# Fitting a nanobody to an enterobacterial lysozyme

This site on a lysozyme from Enterobacteriaceae presents two kinds of chemistry side by side: helices bearing aromatic side chains, and strands and loops rich in polar and charged groups. A binder must cover the oily surface while compensating any polar group it takes away from water.

Target sequence: MPLRSTHFTPACVAFIQQWQGLSLEKYQDKNGVWVIGYGHEITADETFDTPITAMQAESLLLADLKRCEALIHEKRPQLKDRFQQEALIAWIFSVGITRFSTTEIWPGAISQPEMF

Starting nanobody: EVQLVESGGGLVQPGGSLRLSCAASGRSVSRFLMAWYRQAPGKGRELVAGITSEEITVYADSVKGRFTISRDNAKNTLYLQMNSLRPEDTAVYYCAAYEAVFDSSGRRLTEVTVYWGQGTLVTVSS

In silico complex, binder last:
Amino acid sequence: MPLRSTHFTPACVAFIQQWQGLSLEKYQDKNGVWVIGYGHEITADETFDTPITAMQAESLLLADLKRCEALIHEKRPQLKDRFQQEALIAWIFSVGITRFSTTEIWPGAISQPEMF
Amino acid sequence: EVQLVESGGGLVQPGGSLRLSCAASGRSVSRFLMAWYRQAPGKGRELVAGITSEEITVYADSVKGRFTISRDNAKNTLYLQMNSLRPEDTAVYYCAAYEAVFDSSGRRLTEVTVYWGQGTLVTVSS
């Protein structure tokens, strides 16, 4: 299924697709994380034993963006501005939604000092 | 390798303005996610503003409407325009750059390389 363009702006989607790149086959990075599509981190409930289509990759991206949106609602319920929500989605998705949610690295905090 | 050098910090009165610059060298940062962080005495480092390669911007609630992040890719430079400064804006301001990591096949790794500048001090005081 194609992405629903009216839910997220083209600029947001384009940035994330460029940032993540596309893989139609699952692969494991050097930290042991399984990835497919546009940076989708494969969960224990998912199976990707064969290549996916570009449309499937886009559907995974939409689901991931919606999950990030839900995280923002949970952690920043006072943030009502839809434009700012989308900007924050792009930011959080770029630095890693799993890392962000588990380390609580929200705008304004750095929990790890490896900066040199 | 990317090196970041901030400039433009200083002493300013409440209500005043400053413009911070972050010059990147080594490689183009045009595809990087760029950010300003700050660290006030006794506090953790916090995100002030971020800007993506597509110029999508994000701001901390405390600075929205007063600060503007921008980038000039031709100059490999990130900026922070700070207006209506308040004493609570006093901090060391750091430039950060995030680079997505890809393998030799062009596949995205989950790692992000982060580069930091040395910081520039902003003091807002009477």
């Amino acid at each position: 299924m194609p992405l629903r363009s009216t839910h997220f702006t083209p600029a947001c989607v384009a940035f994330i697709q460029q940032w993540q790149g596309l893989s139609l086959e699952k692969y494991q990075d050097k930290n042991g994380v399984w990835v497919i599509g546009y940076g989708h981190e494969i969960t224990a409930d998912e199976t990707f034993d064969t290549p996916i289509t570009a449309m499937q990759a886009e559907s995974l991206l939409l689901a991931d963006l919606k999950r990030c949106e839900a995280l923002i609602h949970e952690k920043r319920p006072q943030l009502k501005d839809r434009f700012q929500q989308e900007a924050l989605i792009a930011w959080i998705f770029s630095v890693g939604i799993t890392r962000f949610s588990t380390t609580e690295i929200w705008p304004g905090a750095i929990s790890q000092p490896e900066m040199f | 390798e990317v090196q970041l050098v901030e400039s433009g910090g200083g002493l300013v009165q409440p209500g005043g303005s400053l413009r911070l610059s972050c010059a990147a060298s080594g490689r183009s940062v045009s595809r990087f996610l760029m950010a300003w962080y700050r660290q006030a005495p006794g506090k953790g480092r916090e995100l002030v503003a971020g800007i993506t390669s597509e110029e999508i911007t994000v701001y901390a609630d405390s600075v929205k409407g007063r600060f503007t992040i921008s980038r000039d890719n031709a100059k490999n430079t990130l900026y922070l325009q700070m207006n209506s400064l308040r004493p609570e804006d006093t901090a060391v301001y750091y430039c950060a750059a995030y680079e997505a990591v890809f393998d030799s096949s062009g596949r995205r790794l989950t790692e992000v390389t982060v580069y930091w500048g040395q910081g520039t001090l902003v003091t807002v005081s009477s």

All structures and outcomes here are computer predictions, with nothing measured in a laboratory. Numbering is sequential along each chain and follows no antibody scheme. Substitutions are always in the binder, and each design is compared with its parent, the best sequence so far.

## CDR3 and the CDR2 face

Design 1 combines p.Thr57Arg, p.Leu109Phe and p.Val112Tyr, and the result is a large predicted loss. In the parent, Leu109 of CDR3 rests against target Asp29, while Thr57 of CDR2 and Val112 of CDR3 only graze the target. All three replacements are bulkier, so crowding is plausible, but the variant cannot be placed reliably and the cause stays open.

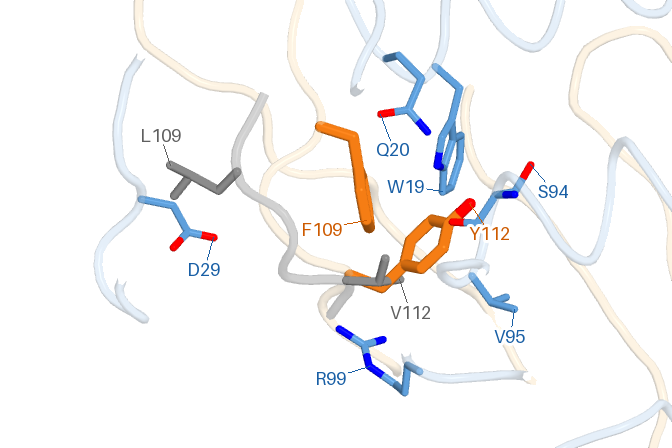
Substitutions p.Leu109Phe and p.Val112Tyr are overlaid on the parent's pose, with old side chains gray, new ones orange, and target residues including Trp19, Asp29 and Arg99 blue. These views use one predicted model apiece and draw its polar contacts as dashes; some don't hold up in repeat predictions, and the text doesn't count them.

Design 2, p.Gly50Val, leaves the prediction essentially unchanged. Glycine at this CDR2 position hardly reaches target Trp91, whereas valine lies against it. However, the binder shifts, and its Ala35 and Val58 lose contact with the same ring. One hydrophobic contact seems to be traded for others, and the starting sequence remains the parent.

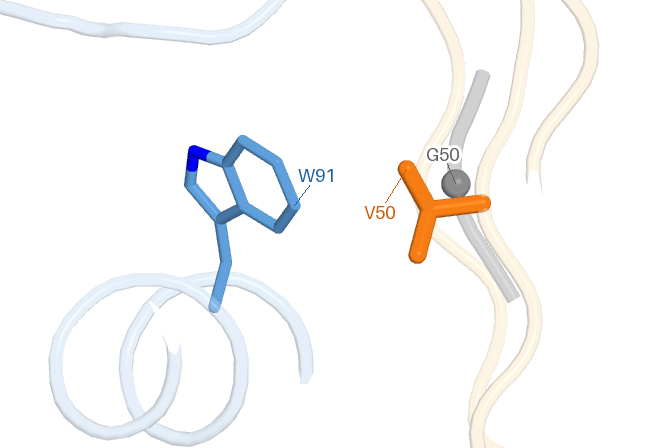
Substitution p.Gly50Val is shown beside target Trp91.

## CDR3 along the target's strands

Design 3 pairs p.Arg107Val with p.Glu111Gln and suffers a large predicted loss. The parent's Arg107 leans on target Tyr27, and its Glu111 hydrogen-bonds to target Asn31. Valine lacks arginine's reach and glutamine lacks glutamate's charge. Either could matter, and there is no dependable pose to inspect.

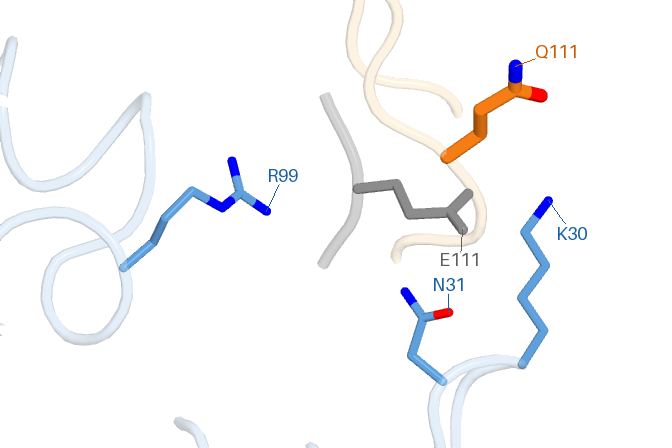
Substitution p.Glu111Gln is overlaid on the parent's pose near target Lys30, Asn31 and Arg99.

Design 4 makes p.Arg107Ser alone, again at a large predicted loss. This single change is enough to leave the binder's placement uncertain. Arginine can lay its long chain and flat, charged tip against an aromatic ring, and serine is probably too short to take over the contact with target Tyr27.

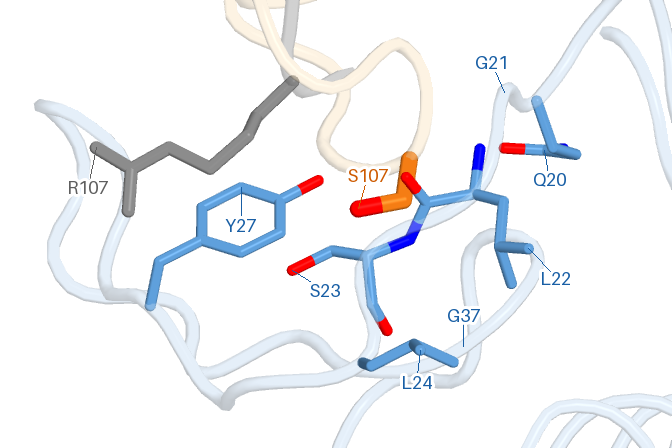
Substitution p.Arg107Ser is overlaid on the parent's pose near target Gln20, Ser23 and Tyr27.

In design 5, p.Arg31Asp, p.Arg107Tyr and p.Arg108Val together bring a large predicted loss. The parent's Arg31, in CDR1, only brushes target Trp19. Its Arg108 hydrogen-bonds to target Gln20 and the Trp19 backbone, and through its own backbone to Tyr27. Valine has no polar side chain to offer, but the accompanying removal of binder Arg107 could also explain why no clear pose emerges.

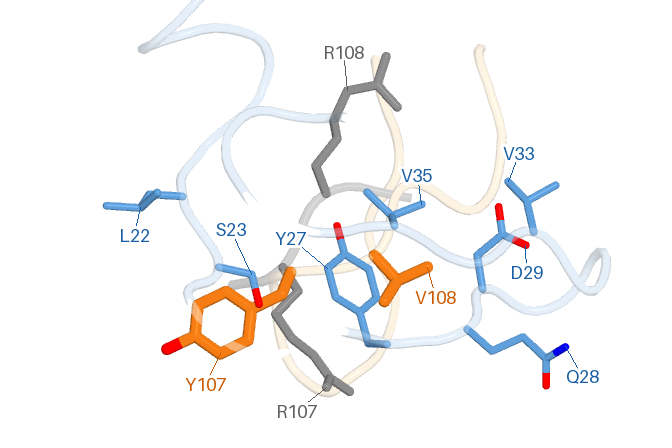
Substitutions p.Arg108Val and p.Arg107Tyr are overlaid on the parent's pose near target Ser23, Tyr27 and Asp29.

## CDR2 against the aromatic helices

Design 6 carries p.Thr52Ser, p.Tyr59Gly and p.Thr110Gln, with no appreciable predicted change. Binder Ser52 still meets target Phe15, and position 59 stays peripheral. In CDR3, Gln110 touches target Asp29 but lacks threonine's hydrogen bond. The pose shifts, breaking the salt bridge from framework Lys64 to target Asp81, so these two polar links appear dispensable here. The parent is retained.

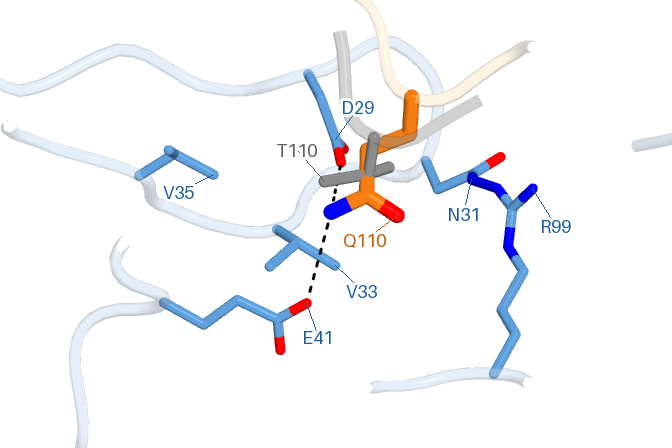
Substitution p.Thr110Gln is shown with target Asp29, Asn31 and Val33.

Design 7 introduces p.Thr52Leu and p.Leu109Ile, for a large predicted gain. Where threonine touches only target Phe15, Leu52 also reaches Ala90 and Trp91, and binder Leu33 now meets Phe15 too. Ile109 gives up leucine's contact with target Asp29 and merely skims Lys30. Better filling of the hydrophobic patch by Leu52 is the likelier explanation, although the substitutions are not tested separately. This design becomes the parent.

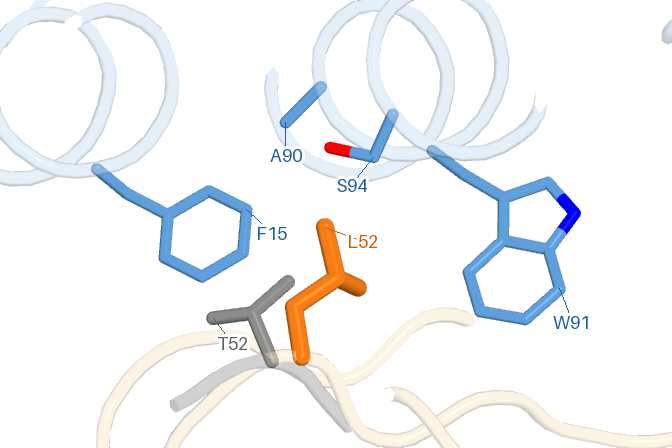
Substitution p.Thr52Leu is shown among target Phe15, Ala90, Trp91 and Ser94.

## Around target Tyr27 and Trp91

With p.Val58Leu, p.Arg107Tyr and p.Arg108Tyr, design 8 shows a large predicted loss. The parent's Val58, in CDR2, nestles against target Ala87, Leu88 and Trp91, where leucine might fit poorly. Its Arg107 contacts target Ser23 and Tyr27, and its Arg108 bonds to Gln20 and Tyr27. Tyrosines sacrifice both charge and flexibility, though no trustworthy pose shows the consequences.

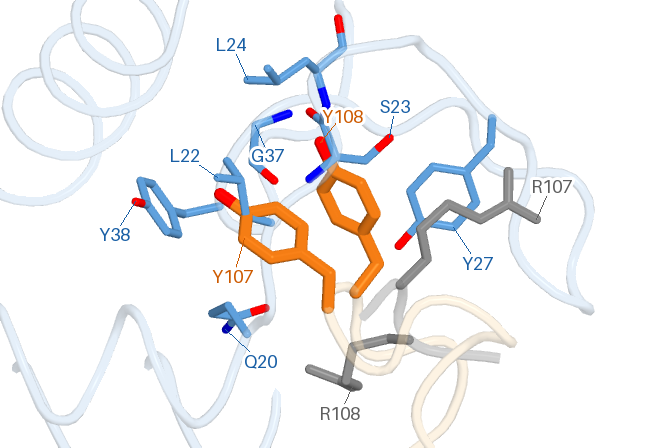
Substitutions p.Arg108Tyr and p.Arg107Tyr are overlaid on the parent's pose near target Gln20, Ser23 and Tyr27.

Design 9 joins p.Arg107Tyr and p.Arg108Tyr to p.Val114Glu, and the predicted loss is again large. The parent's Val114, in CDR3, lies at the fringe, just touching target Arg99. Placement is uncertain even with binder Val58 intact, which casts suspicion on the shared tyrosine pair.

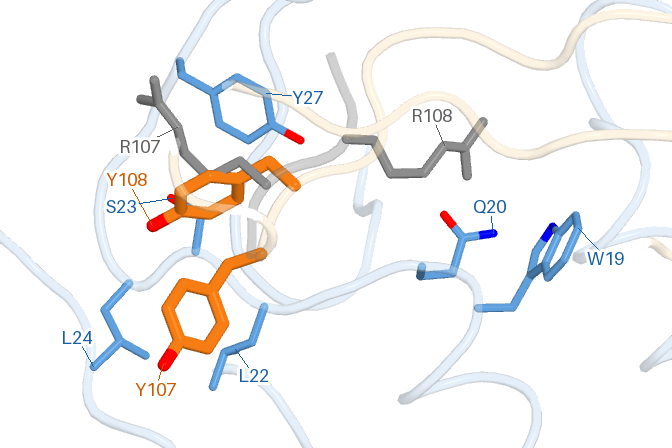
Substitutions p.Arg108Tyr and p.Arg107Tyr are overlaid on the parent's pose beside target Trp19, Gln20 and Tyr27.

Design 10, comprising p.Met34Val, p.Tyr98Asn and p.Val112Ala, gives a large predicted loss. In the parent's CDR3, Tyr98 covers target Trp91 and Val95, while Val112 touches target Trp19 and bonds through its backbone to Arg99. Met34 of CDR1 makes little contact. The smaller side chains may leave hydrophobic surface uncovered, but the modelled complex is too uncertain to confirm this.

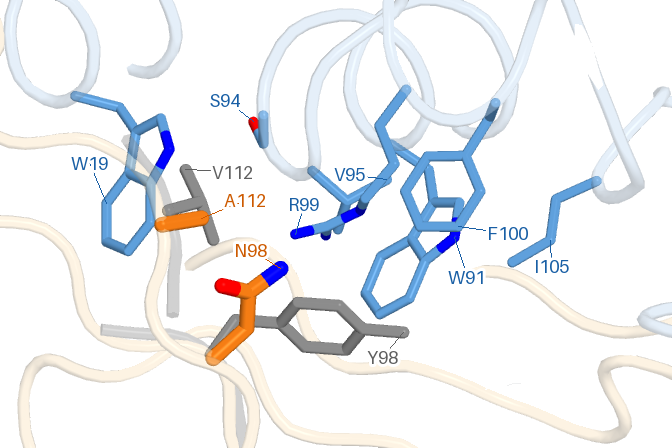
Substitutions p.Tyr98Asn and p.Val112Ala are overlaid on the parent's pose near target Trp19, Trp91, Val95 and Arg99.

In design 11, p.Leu33Met and p.Arg108Tyr produce a large predicted loss. The parent's Leu33, in CDR1, sits among target Phe15, Trp19, Trp91 and Ser94. Flexible methionine may fill that space less well than branched leucine, or tyrosine may fail to replace arginine's bond to target Gln20. No reliable pose distinguishes these possibilities.

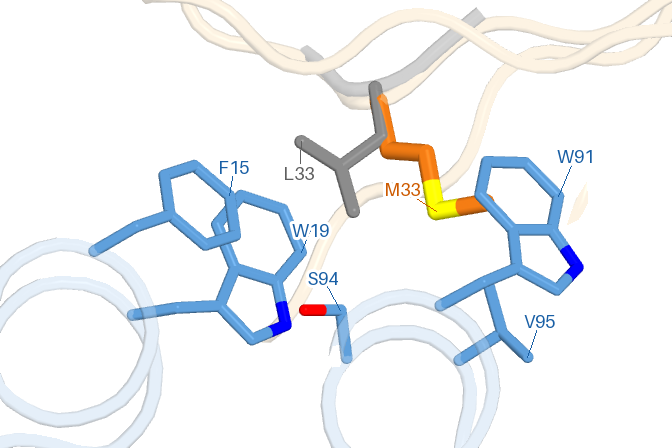
Substitution p.Leu33Met is overlaid on the parent's pose among target Phe15, Trp19 and Trp91.

Design 12 combines p.Arg108Asn, p.Glu111Asp and p.Val114Ala, at a large predicted loss. All three side chains shorten, and the binder has no well-defined placement. Asparagine and aspartate remain polar but may fall short of target Gln20 and Asn31, the respective partners of the residues they replace. Design 7 is still the parent.

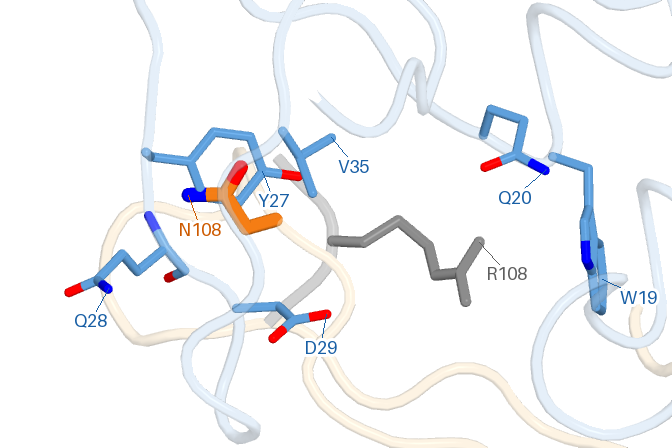
Substitution p.Arg108Asn is overlaid on the parent's pose near target Gln20, Tyr27 and Asp29.

## The rim of the aromatic patch

Design 13 makes one substitution, p.Ala100Arg, and yields a predicted gain. Like alanine, the new CDR3 arginine contacts target Trp19, but it has more surface to offer the ring. Nearby, binder Arg108 gains a salt bridge to target Glu41, while binder Glu111 loses its bond to Asn31. The benefit may therefore come partly from adjustment of the loop. Arg100 is carried forward.

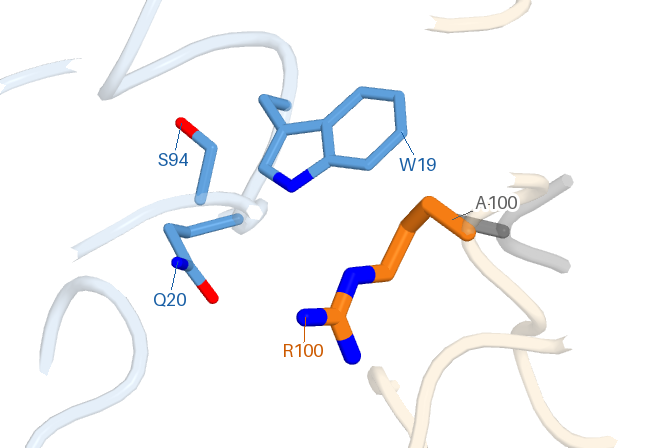
Substitution p.Ala100Arg is shown with target Trp19, Gln20 and Ser94.

Design 14, p.Val114Lys, is predicted to be about level with its parent. Unlike valine, lysine reaches target Phe100 and forms a salt bridge with target Glu104. Meanwhile binder Arg108 loses its hold on target Gln20, and binder Thr57 its backbone bond to Gln84. These changes may cancel, and the lysine is not kept.

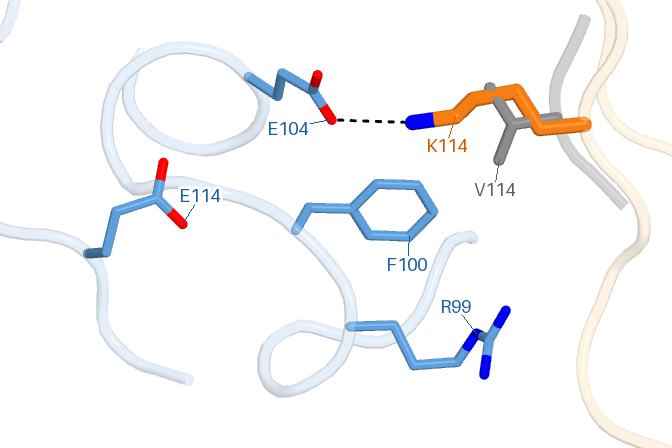
Substitution p.Val114Lys is shown with target Arg99, Phe100 and Glu104.

Design 15 brings together p.Ile56Met, p.Ile109Leu and p.Val114Glu for a predicted gain. In CDR2, Met56 keeps isoleucine's contact with target Phe15 but loses Ala87. The restored Leu109 makes a backbone-to-backbone hydrogen bond with target Lys30, which isoleucine simply rests against. Glu114 only grazes target Arg99 and Phe116. As the pose shifts, binder Arg108 settles against target Tyr27 and Asp29, while hydrogen bonds to target Gln20 and Gln84 are lost. These mixed changes do not clearly explain the gain. All three substitutions are kept.

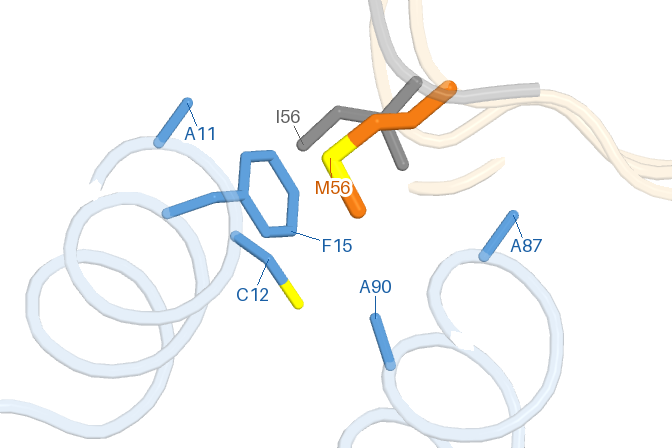
Substitution p.Ile56Met is shown with target Cys12, Phe15 and Ala87.

## The whole interface

Design 15 is the best overall, a large predicted gain over the start. Its net substitutions are p.Thr52Leu, p.Ile56Met, p.Ala100Arg and p.Val114Glu.

Final nanobody: EVQLVESGGGLVQPGGSLRLSCAASGRSVSRFLMAWYRQAPGKGRELVAGILSEEMTVYADSVKGRFTISRDNAKNTLYLQMNSLRPEDTAVYYCAAYERVFDSSGRRLTEVTEYWGQGTLVTVSS

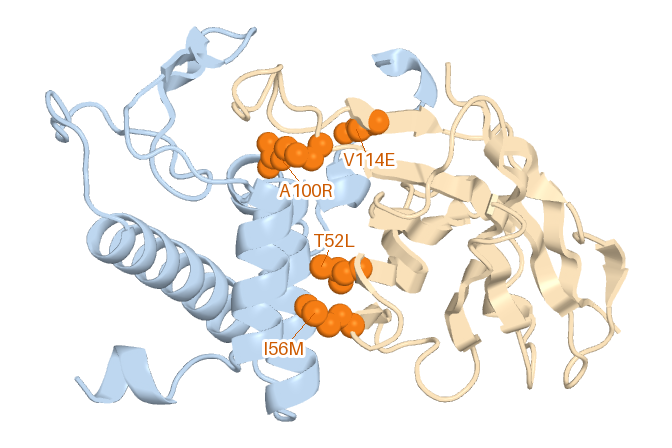
The final complex is shown with the target pale blue, the binder pale orange, and side chains that differ from the start as orange spheres.

The predictions favor a hydrophobic cover for target Phe15, Trp19 and Trp91, supplied by binder Leu33, Leu52, Val58 and Tyr98, with support from Ala35, Leu47 and Met56. Beside target Trp19, they prefer arginine to alanine at binder position 100.

Along the polar strands, they favor long, charged side chains. Binder Arg107 lies on target Tyr27, and in the final model binder Arg108 pairs with target Asp29 and Glu41, and binder Glu111 with target Arg99.

The clearest change to avoid is shortening Arg107 to serine. Every design replacing Arg107, Arg108, Glu111, Leu33, Val58, Tyr98 or Val112 fares poorly, although only Arg107 is tested alone. Added contacts at binder positions 50 and 114 bring no predicted benefit when others are lost, so a new side chain is best judged by its effect on the whole interface.